A nanobody against a Pseudomonas DUF6124 family protein

The starting design is a nanobody (VHH) that rests against a largely helical patch of a DUF6124 family protein from an unclassified Pseudomonas. All structures and binding outcomes here are computed, and none has been measured.

Target: MKTQVNDDLPTSVFNVRPDLSSEEALVNASELLASASAMANEQAFSSSGSQRLQTFGLAQLIESAHLLVNKKRGQI

Starting design: QVQLVESGGGSVQPGGSLRLSCVVSGYTSSDYIVGWFRQVPGKGLEWVSGIDTDDDDTYYADSVKGRFTISQDNAKNTVYLQMNSLKPEDTAMYYCAAKDLEDPTGFVFDYWGKGTQVTVSS

In silico complex, binder last:
Amino acid sequence: MKTQVNDDLPTSVFNVRPDLSSEEALVNASELLASASAMANEQAFSSSGSQRLQTFGLAQLIESAHLLVNKKRGQI
Amino acid sequence: QVQLVESGGGSVQPGGSLRLSCVVSGYTSSDYIVGWFRQVPGKGLEWVSGIDTDDDDTYYADSVKGRFTISQDNAKNTVYLQMNSLKPEDTAMYYCAAKDLEDPTGFVFDYWGKGTQVTVSS
């Protein structure tokens, strides 16, 4: 079985299945963003100094994306 | 009720300067973060700069470091964003936003201004 030689294609760290529906993609994105939002919020309240300010801005951006994904989900 | 009112936006040529102001009214806490988000229509928000009003800690996005300076005058409840060496890429609606650090119940920024437009073009 000589075809087992690993002829590595350039691989993306992240792949999306070609049969993934728009609804399924949005549900997964919403769950990822909810998890990221919760993590960022915890970090913001447990941080101090300039790191704290940076983390509050990060948390806002994540939550804004989360809300937008949920709005699109309601449209489909 | 807490309100944030931005001012100081306008049109300038590349290399010019503007100073944005954010007046915070109705806010009784002395410990909050005030900062600036910006948005180009059809694009996402960007966290530009923030200041902790209690200890003057500051944050700047890499895209504005060395060009923008955030400061405050607590006697006037006003936060300033001095914007120097402006570029066409800085063209956006700039929103002042505030988070009360004594209120743990909200996720992030609780209060937002209506925005002030900054346009950098020839």
């Amino acid at each position: 079985m000589k075809t087992q030689v690993n002829d590595d294609l350039p691989t993306s760290v992240f792949n999306v299945r070609p049969d993934l529906s728009s609804e399924e993609a949005l549900v997964n994105a919403s769950e990822l963003l909810a998890s990221a939002s919760a993590m960022a919020n915890e970090q913001a309240f447990s941080s101090s100094g300039s790191q704290r300010l940076q983390t509050f801005g990060l948390a806002q951006l994540i939550e804004s994306a989360h809300l937008l994904v949920n709005k699109k989900r309601g449209q489909i | 009720q807490v309100q944030l009112v931005e001012s100081g936006g306008g049109s300038v040529q590349p290399g010019g300067s503007l100073r944005l102001s954010c007046v915070v009214s109705g806010y009784t806490s002395s410990d909050y973060i005030v900062g600036w988000f910006r948005q180009v229509p059809g694009k996402g928000l960007e966290w530009v700069s923030g200041i902790d009003t209690d200890d003057d800690d500051t944050y700047y996005a890499d895209s504005v470091k060395g060009r923008f300076t955030i400061s405050q005058d607590n006697a006037k409840n006003t936060v300033y964003l001095q914007m120097n060496s402006l570029k066409p890429e800085d063209t956006a609606m700039y929103y002042c936003a505030a988070k009360d650090l004594e209120d743990p119940t909200g996720f992030v920024f609780d209060y937002w201004g209506k925005g002030t437009q900054v346009t950098v073009s020839s």

Numbering is sequential along each chain and follows no antibody scheme. The binder's CDR1 lies against target Leu53 and Phe56, while CDR2 meets Gly49, Ser50, Leu53 and Gln54. CDR3 reaches target Asn41, Arg52, Phe56 and Gln60, and the framework touches Leu53, Gly57, Gln60 and Leu61. Each mutant is made from, and compared with, the parent sequence, meaning the best design so far.

1. Swapping binder aspartate 52 to valine, tyrosine 59 to leucine and phenylalanine 109 to serine produces far looser predicted binding. In the parent, Asp52 grazes target Leu53, Tyr59 rests on Leu53 and Gln54, and Phe109 meets Phe56 and Gln60. The mutant has no reliable pose, and no single swap can be blamed.

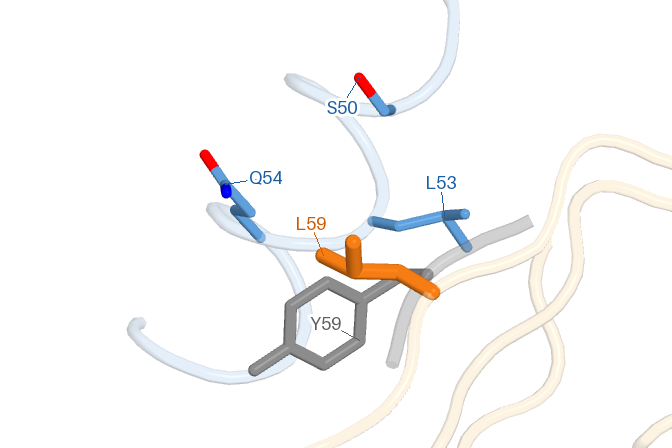
Tyrosine 59 to leucine near target Ser50, Leu53 and Gln54, with the old side chain gray, the new one orange and target residues blue. In every panel, a dashed line is a polar contact in that particular model; only those that persist from model to model count as bonds in the text.

2. Predicted binding by the aspartate 57 to asparagine mutant resembles that of the parent sequence. Either CDR2 side chain lies against target Gly49, so the negative charge seems dispensable. The parent is kept.

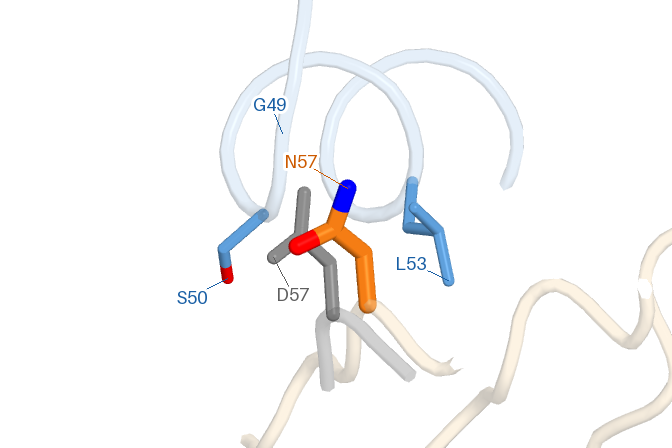
Aspartate 57 to asparagine near target Gly49, Ser50 and Leu53.

3. Swapping binder lysine 99 to tryptophan makes the modelled interaction much weaker. Lys99, in CDR3, leans on target Phe56, whereas the mutant cannot be placed with confidence. A rigid indole may not fit where a flexible chain does.

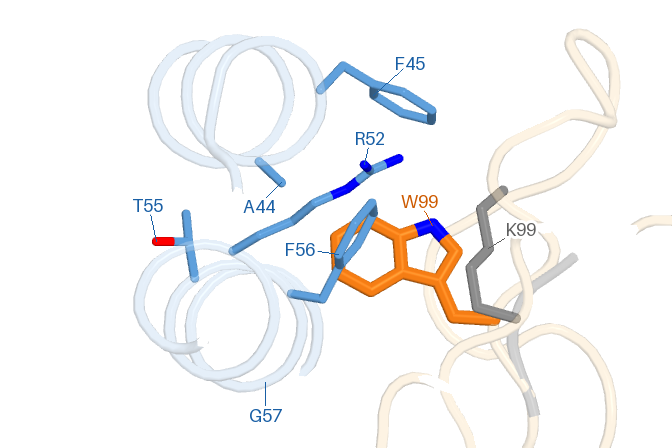
Lysine 99 to tryptophan, overlaid on the parent's pose, with target Phe45, Arg52 and Phe56.

4. The lysine 99 to phenylalanine form of the binder is predicted to grip the target far less tightly. The contact with target Phe56 again gives way to an uncertain pose. Even this smaller ring may be too broad, or the lysine's charge may matter.

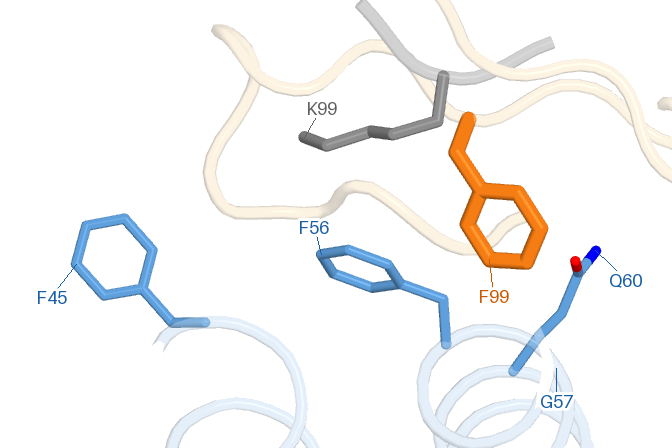
Lysine 99 to phenylalanine near target Phe45, Phe56 and Gln60.

5. With binder proline 104 swapped to arginine, the complex is expected to form more readily. Pro104 only skims target Phe45, but Arg104 settles against it, as suits a long, flat-tipped side chain beside an aromatic ring. The Gly106 backbone also gains a hydrogen bond to target Asn41, and Phe107 reaches Ala38, suggesting that CDR3 relaxes without proline. This mutant becomes the parent.

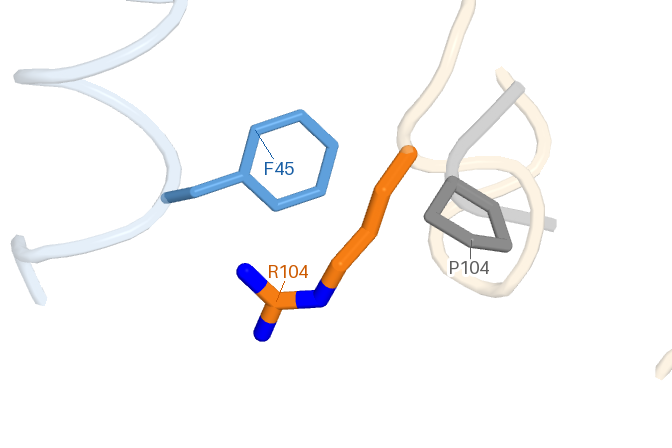
Proline 104 to arginine beside target Phe45.

6. For the binder carrying leucine 101 to phenylalanine, predicted association is disfavored relative to the parent sequence. The ring keeps the leucine's contact with target Phe56 and adds Arg52, but the hydrogen bond from Gly106 to target Asn41 disappears. Extra bulk may unsettle this version of CDR3, and Leu101 stays.

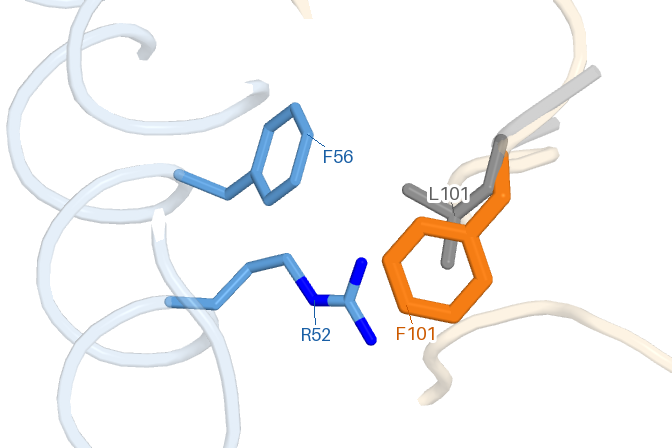
Leucine 101 to phenylalanine near target Arg52 and Phe56.

7. Swapping binder isoleucine 33 to tryptophan, glycine 50 to arginine and aspartate 57 to methionine produces much looser predicted binding. In the parent, Ile33 touches target Leu53 and Phe56, Gly50 brushes Leu53, and Asp57 meets Gly49. No dependable pose emerges. Crowding around target Leu53 is plausible, but the swaps cannot be separated.

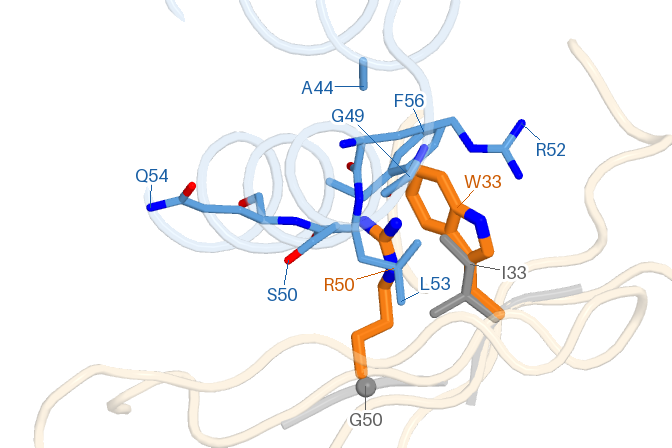
Isoleucine 33 to tryptophan and glycine 50 to arginine, overlaid on the parent's pose, with target Arg52, Leu53 and Phe56.

8. Computed binding by the glycine 106 to lysine mutant is similar to the parent's. Position 106 loses its backbone hydrogen bond to target Asn41, but the Arg104 backbone forms one instead, and Phe107 reaches target Ser37. The changes appear to cancel, and the swap is dropped.

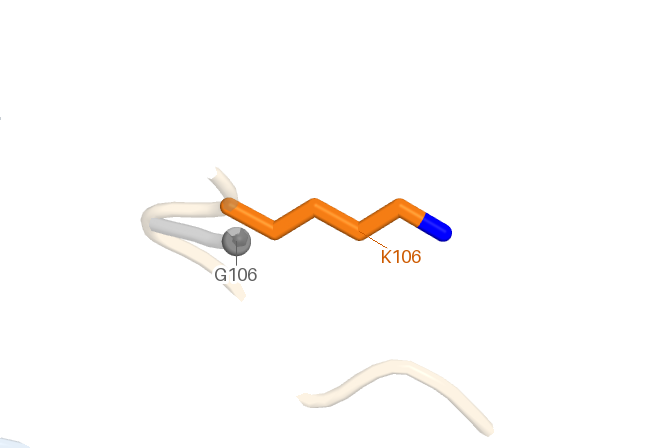
Glycine 106 to lysine, with no target residue near enough to draw.

9. Relative to the parent sequence, aspartate 52 to phenylalanine makes the predicted interaction far weaker. In this parent, binder Asp52 forms a salt bridge with target Arg52. A bulky, uncharged ring cannot replace that pairing, which may be why no trustworthy pose is found.

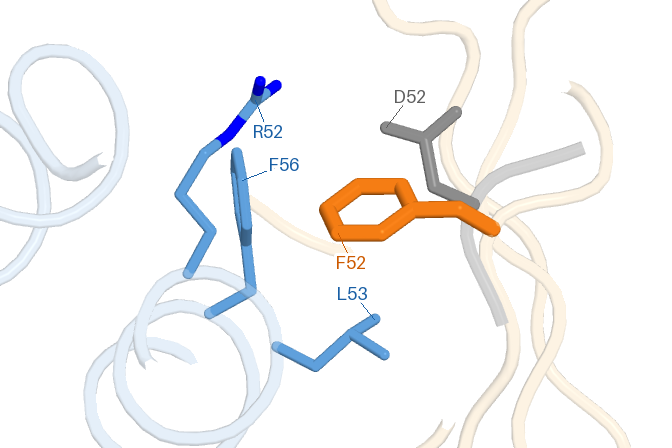
Aspartate 52 to phenylalanine near target Arg52, Leu53 and Phe56.

10. The phenylalanine 107 to arginine form is predicted to hold the target more tightly. Phe107 lies on target Ala38 and Asn41. Arg107 keeps those contacts, reaches Glu63, and hydrogen bonds to Ser37 and the Ala34 backbone, while the binder's Arg104 backbone bonds to target Asn41. This polar patch apparently suits a long, positive hydrogen bond donor. The swap is carried forward.

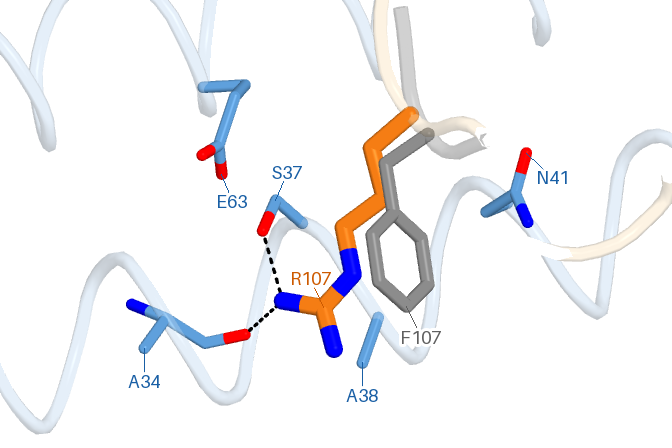
Phenylalanine 107 to arginine among target Ala34, Ser37, Ala38, Asn41 and Glu63.

11. If binder arginine 104 is swapped to leucine, the modelled complex forms less readily. Leucine still touches target Phe45, but the backbone bond to Asn41 goes, and Arg107 loses its hold on target Ala34 and Ser37. Arg104 is retained, and seems to help position the loop as well as cover the ring.

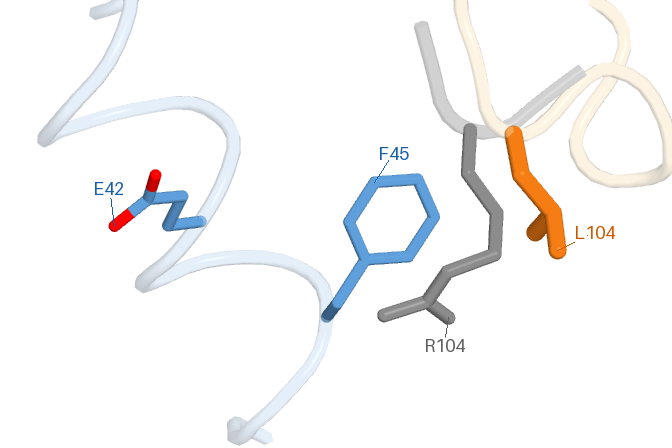
Arginine 104 to leucine near target Glu42 and Phe45.

12. For the binder carrying isoleucine 51 to valine, predicted association is on par with the parent sequence. Both CDR2 residues merely graze target Leu53, so trimming one probably costs little. A new hydrogen bond from Asp57 to the target's Gly49 backbone brings no evident gain, and Ile51 remains.

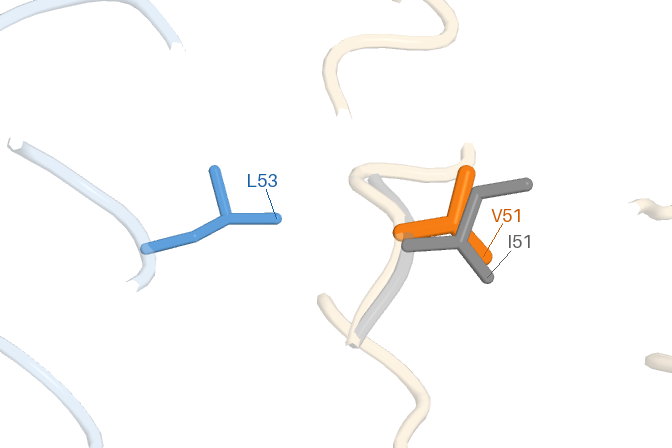
Isoleucine 51 to valine beside target Leu53.

13. Swapping binder phenylalanine 109 to lysine produces far looser computed binding. Phe109 sits against target Phe56 and Gln60 and hydrogen bonds to Gln60 through its backbone. The mutant's placement is uncertain. Lysine has the same backbone groups, so the loss probably comes from trading a ring for a charged chain.

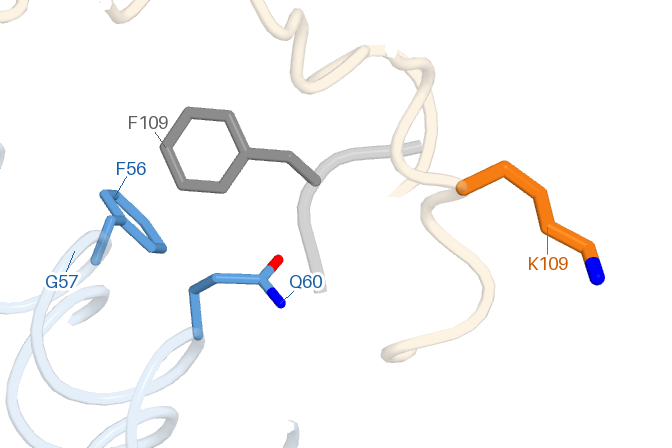
Phenylalanine 109 to lysine, overlaid on the parent's pose, with target Phe56, Gly57 and Gln60.

14. Predicted binding by the threonine 105 to methionine mutant matches that of the parent sequence. Neither CDR3 side chain does more than brush target Asn41, so the added hydrophobic surface probably goes unused. The parent stands.

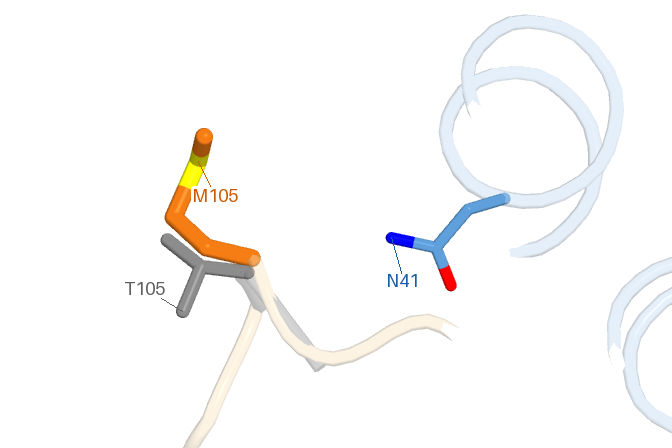
Threonine 105 to methionine beside target Asn41.

15. Swapping binder lysine 99 to serine weakens the modelled interaction. Serine still touches target Phe56, Val108 reaches Phe56 and Ala59, and Arg107 gains a salt bridge with Glu63. However, framework Leu45 and Trp47 part from target Leu61 and Gln54, respectively, and Arg104 loses its bond to Asn41. Lysine stays, its slender length or charge apparently suiting the site better than serine or a ring.

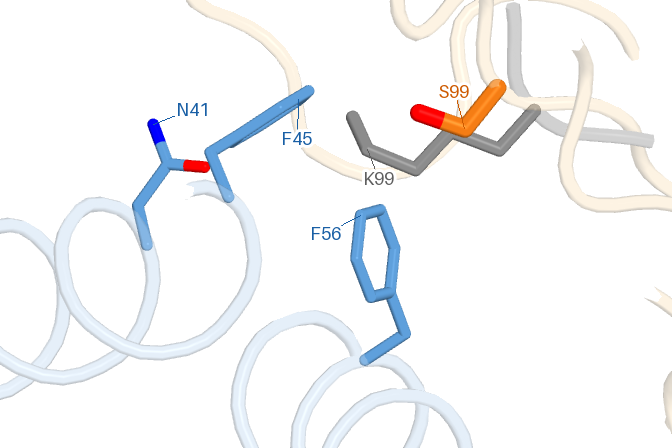
Lysine 99 to serine near target Asn41, Phe45 and Phe56.

16. The form with isoleucine 33 to leucine, leucine 101 to phenylalanine and glycine 106 to arginine is predicted to grip the target more tightly. Leu33 keeps the contacts with target Leu53 and Phe56, Phe101 extends from Phe56 to Phe45 and Arg52, and Arg106, like the glycine, only skims Asn41. Binder Asp52 pairs with target Arg52 again, and Arg107 gains a salt bridge with Glu63 and a backbone-to-backbone hydrogen bond with Gln60. Phe101 alone was unfavorable in an earlier parent, so its effect may depend on its surroundings. The credit is collective, and all three swaps enter the parent sequence.

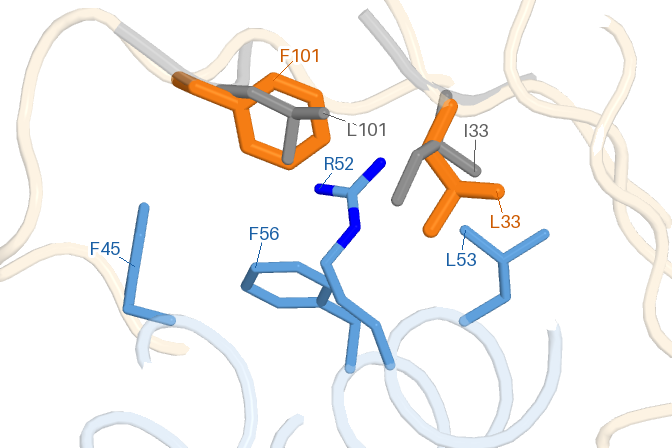
Leucine 101 to phenylalanine and isoleucine 33 to leucine near target Phe45, Arg52, Leu53 and Phe56.

17. With binder arginine 106 swapped to glycine, the complex is expected to form less readily. Both residues hardly meet target Asn41, yet Phe101 leaves target Phe45, and Arg107 loses its salt bridge with Glu63 and backbone bond with Gln60. Arg106 is kept and probably acts by shaping CDR3. Lysine here made no difference in an earlier parent, so the benefit may be specific to arginine or to this loop.

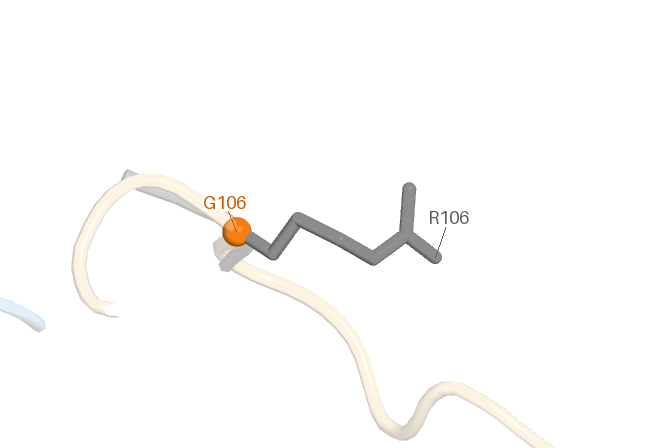
Arginine 106 to glycine, with no target residue within drawing range.

18. For the binder carrying glycine 50 to threonine, predicted association is strongly disfavored. Threonine presses on target Leu53, which glycine only grazes. Binder Asp57 shifts from target Gly49 to hydrogen bond with Ser50, and Phe37 reaches Gly57. However, the hydrogen bonds from Trp47 to the target's Leu53 backbone and from the Thr58 backbone to Ser50 both break. Glycine seems to leave room that the target needs.

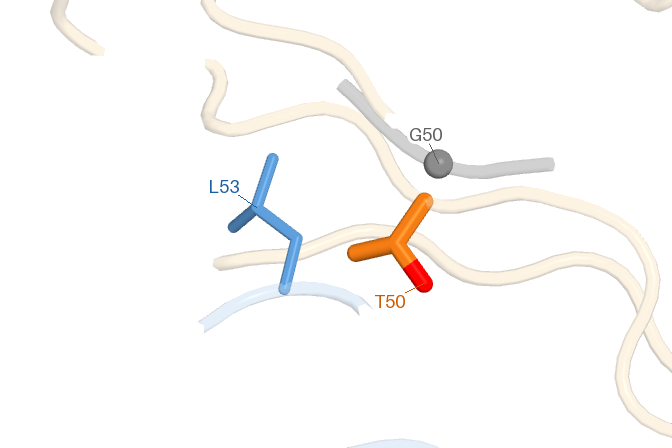
Glycine 50 to threonine beside target Leu53.

19. Swapping binder phenylalanine 109 to serine produces much looser predicted binding. In this parent, Phe109 rests on target Gln60 and bonds to it through the backbone, whereas the mutant has no credible pose. As with lysine, losing the ring probably removes support for that contact. This swap alone could account for the first mutant's result, although the parents differ.

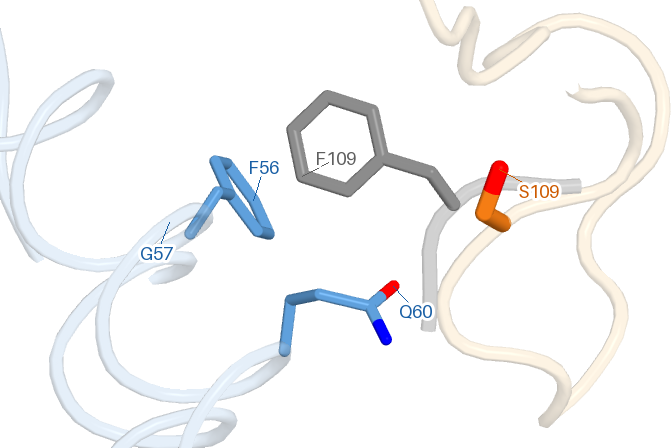
Phenylalanine 109 to serine, overlaid on the parent's pose, with target Phe56, Gly57 and Gln60.

The best design overall is mutant 16, which carries Leu33, Phe101, Arg104, Arg106 and Arg107. Its predicted binding far surpasses that of the starting design, though confidence in its interface is only moderate.

Final design: QVQLVESGGGSVQPGGSLRLSCVVSGYTSSDYLVGWFRQVPGKGLEWVSGIDTDDDDTYYADSVKGRFTISQDNAKNTVYLQMNSLKPEDTAMYYCAAKDFEDRTRRVFDYWGKGTQVTVSS

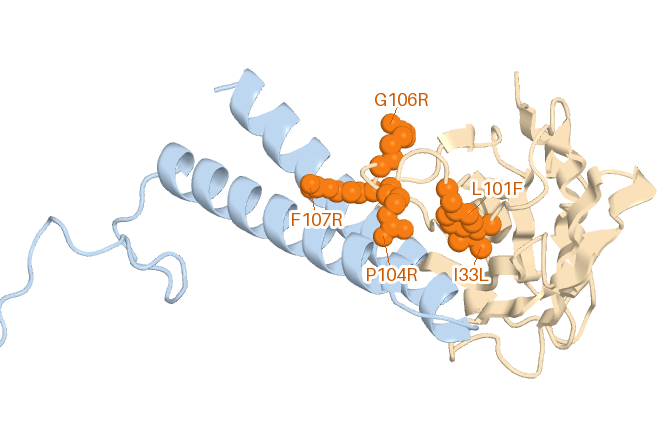
The final complex, with the target pale blue, the binder pale orange and side chains that differ from the start as orange spheres.

The predictions favor a binder that fits closely around target Leu53, Phe56 and Gln60. That means an aromatic ring at binder position 109, a slender lysine at 99, glycine at 50 and an acidic residue at 52 facing target Arg52. The framework's Phe37, Leu45, Trp47 and Trp112 complete this surface but were never varied.

In CDR3, the predictions favor arginine at 104 against target Phe45, at 107 in the polar patch of Ala34, Ser37 and Glu63, and at 106 as apparent support for the loop. Leu33 and Phe101 are supported only in combination with Arg106. Positions 51, 57 and 105 tolerate the single swaps tried, without gain.

The changes to avoid, by these predictions, are rings at 52 or 99, serine at 99, added bulk at 50, proline or leucine at 104, and loss of the ring at 109. A new contact is also a poor guide when it comes at the expense of existing hydrogen bonds.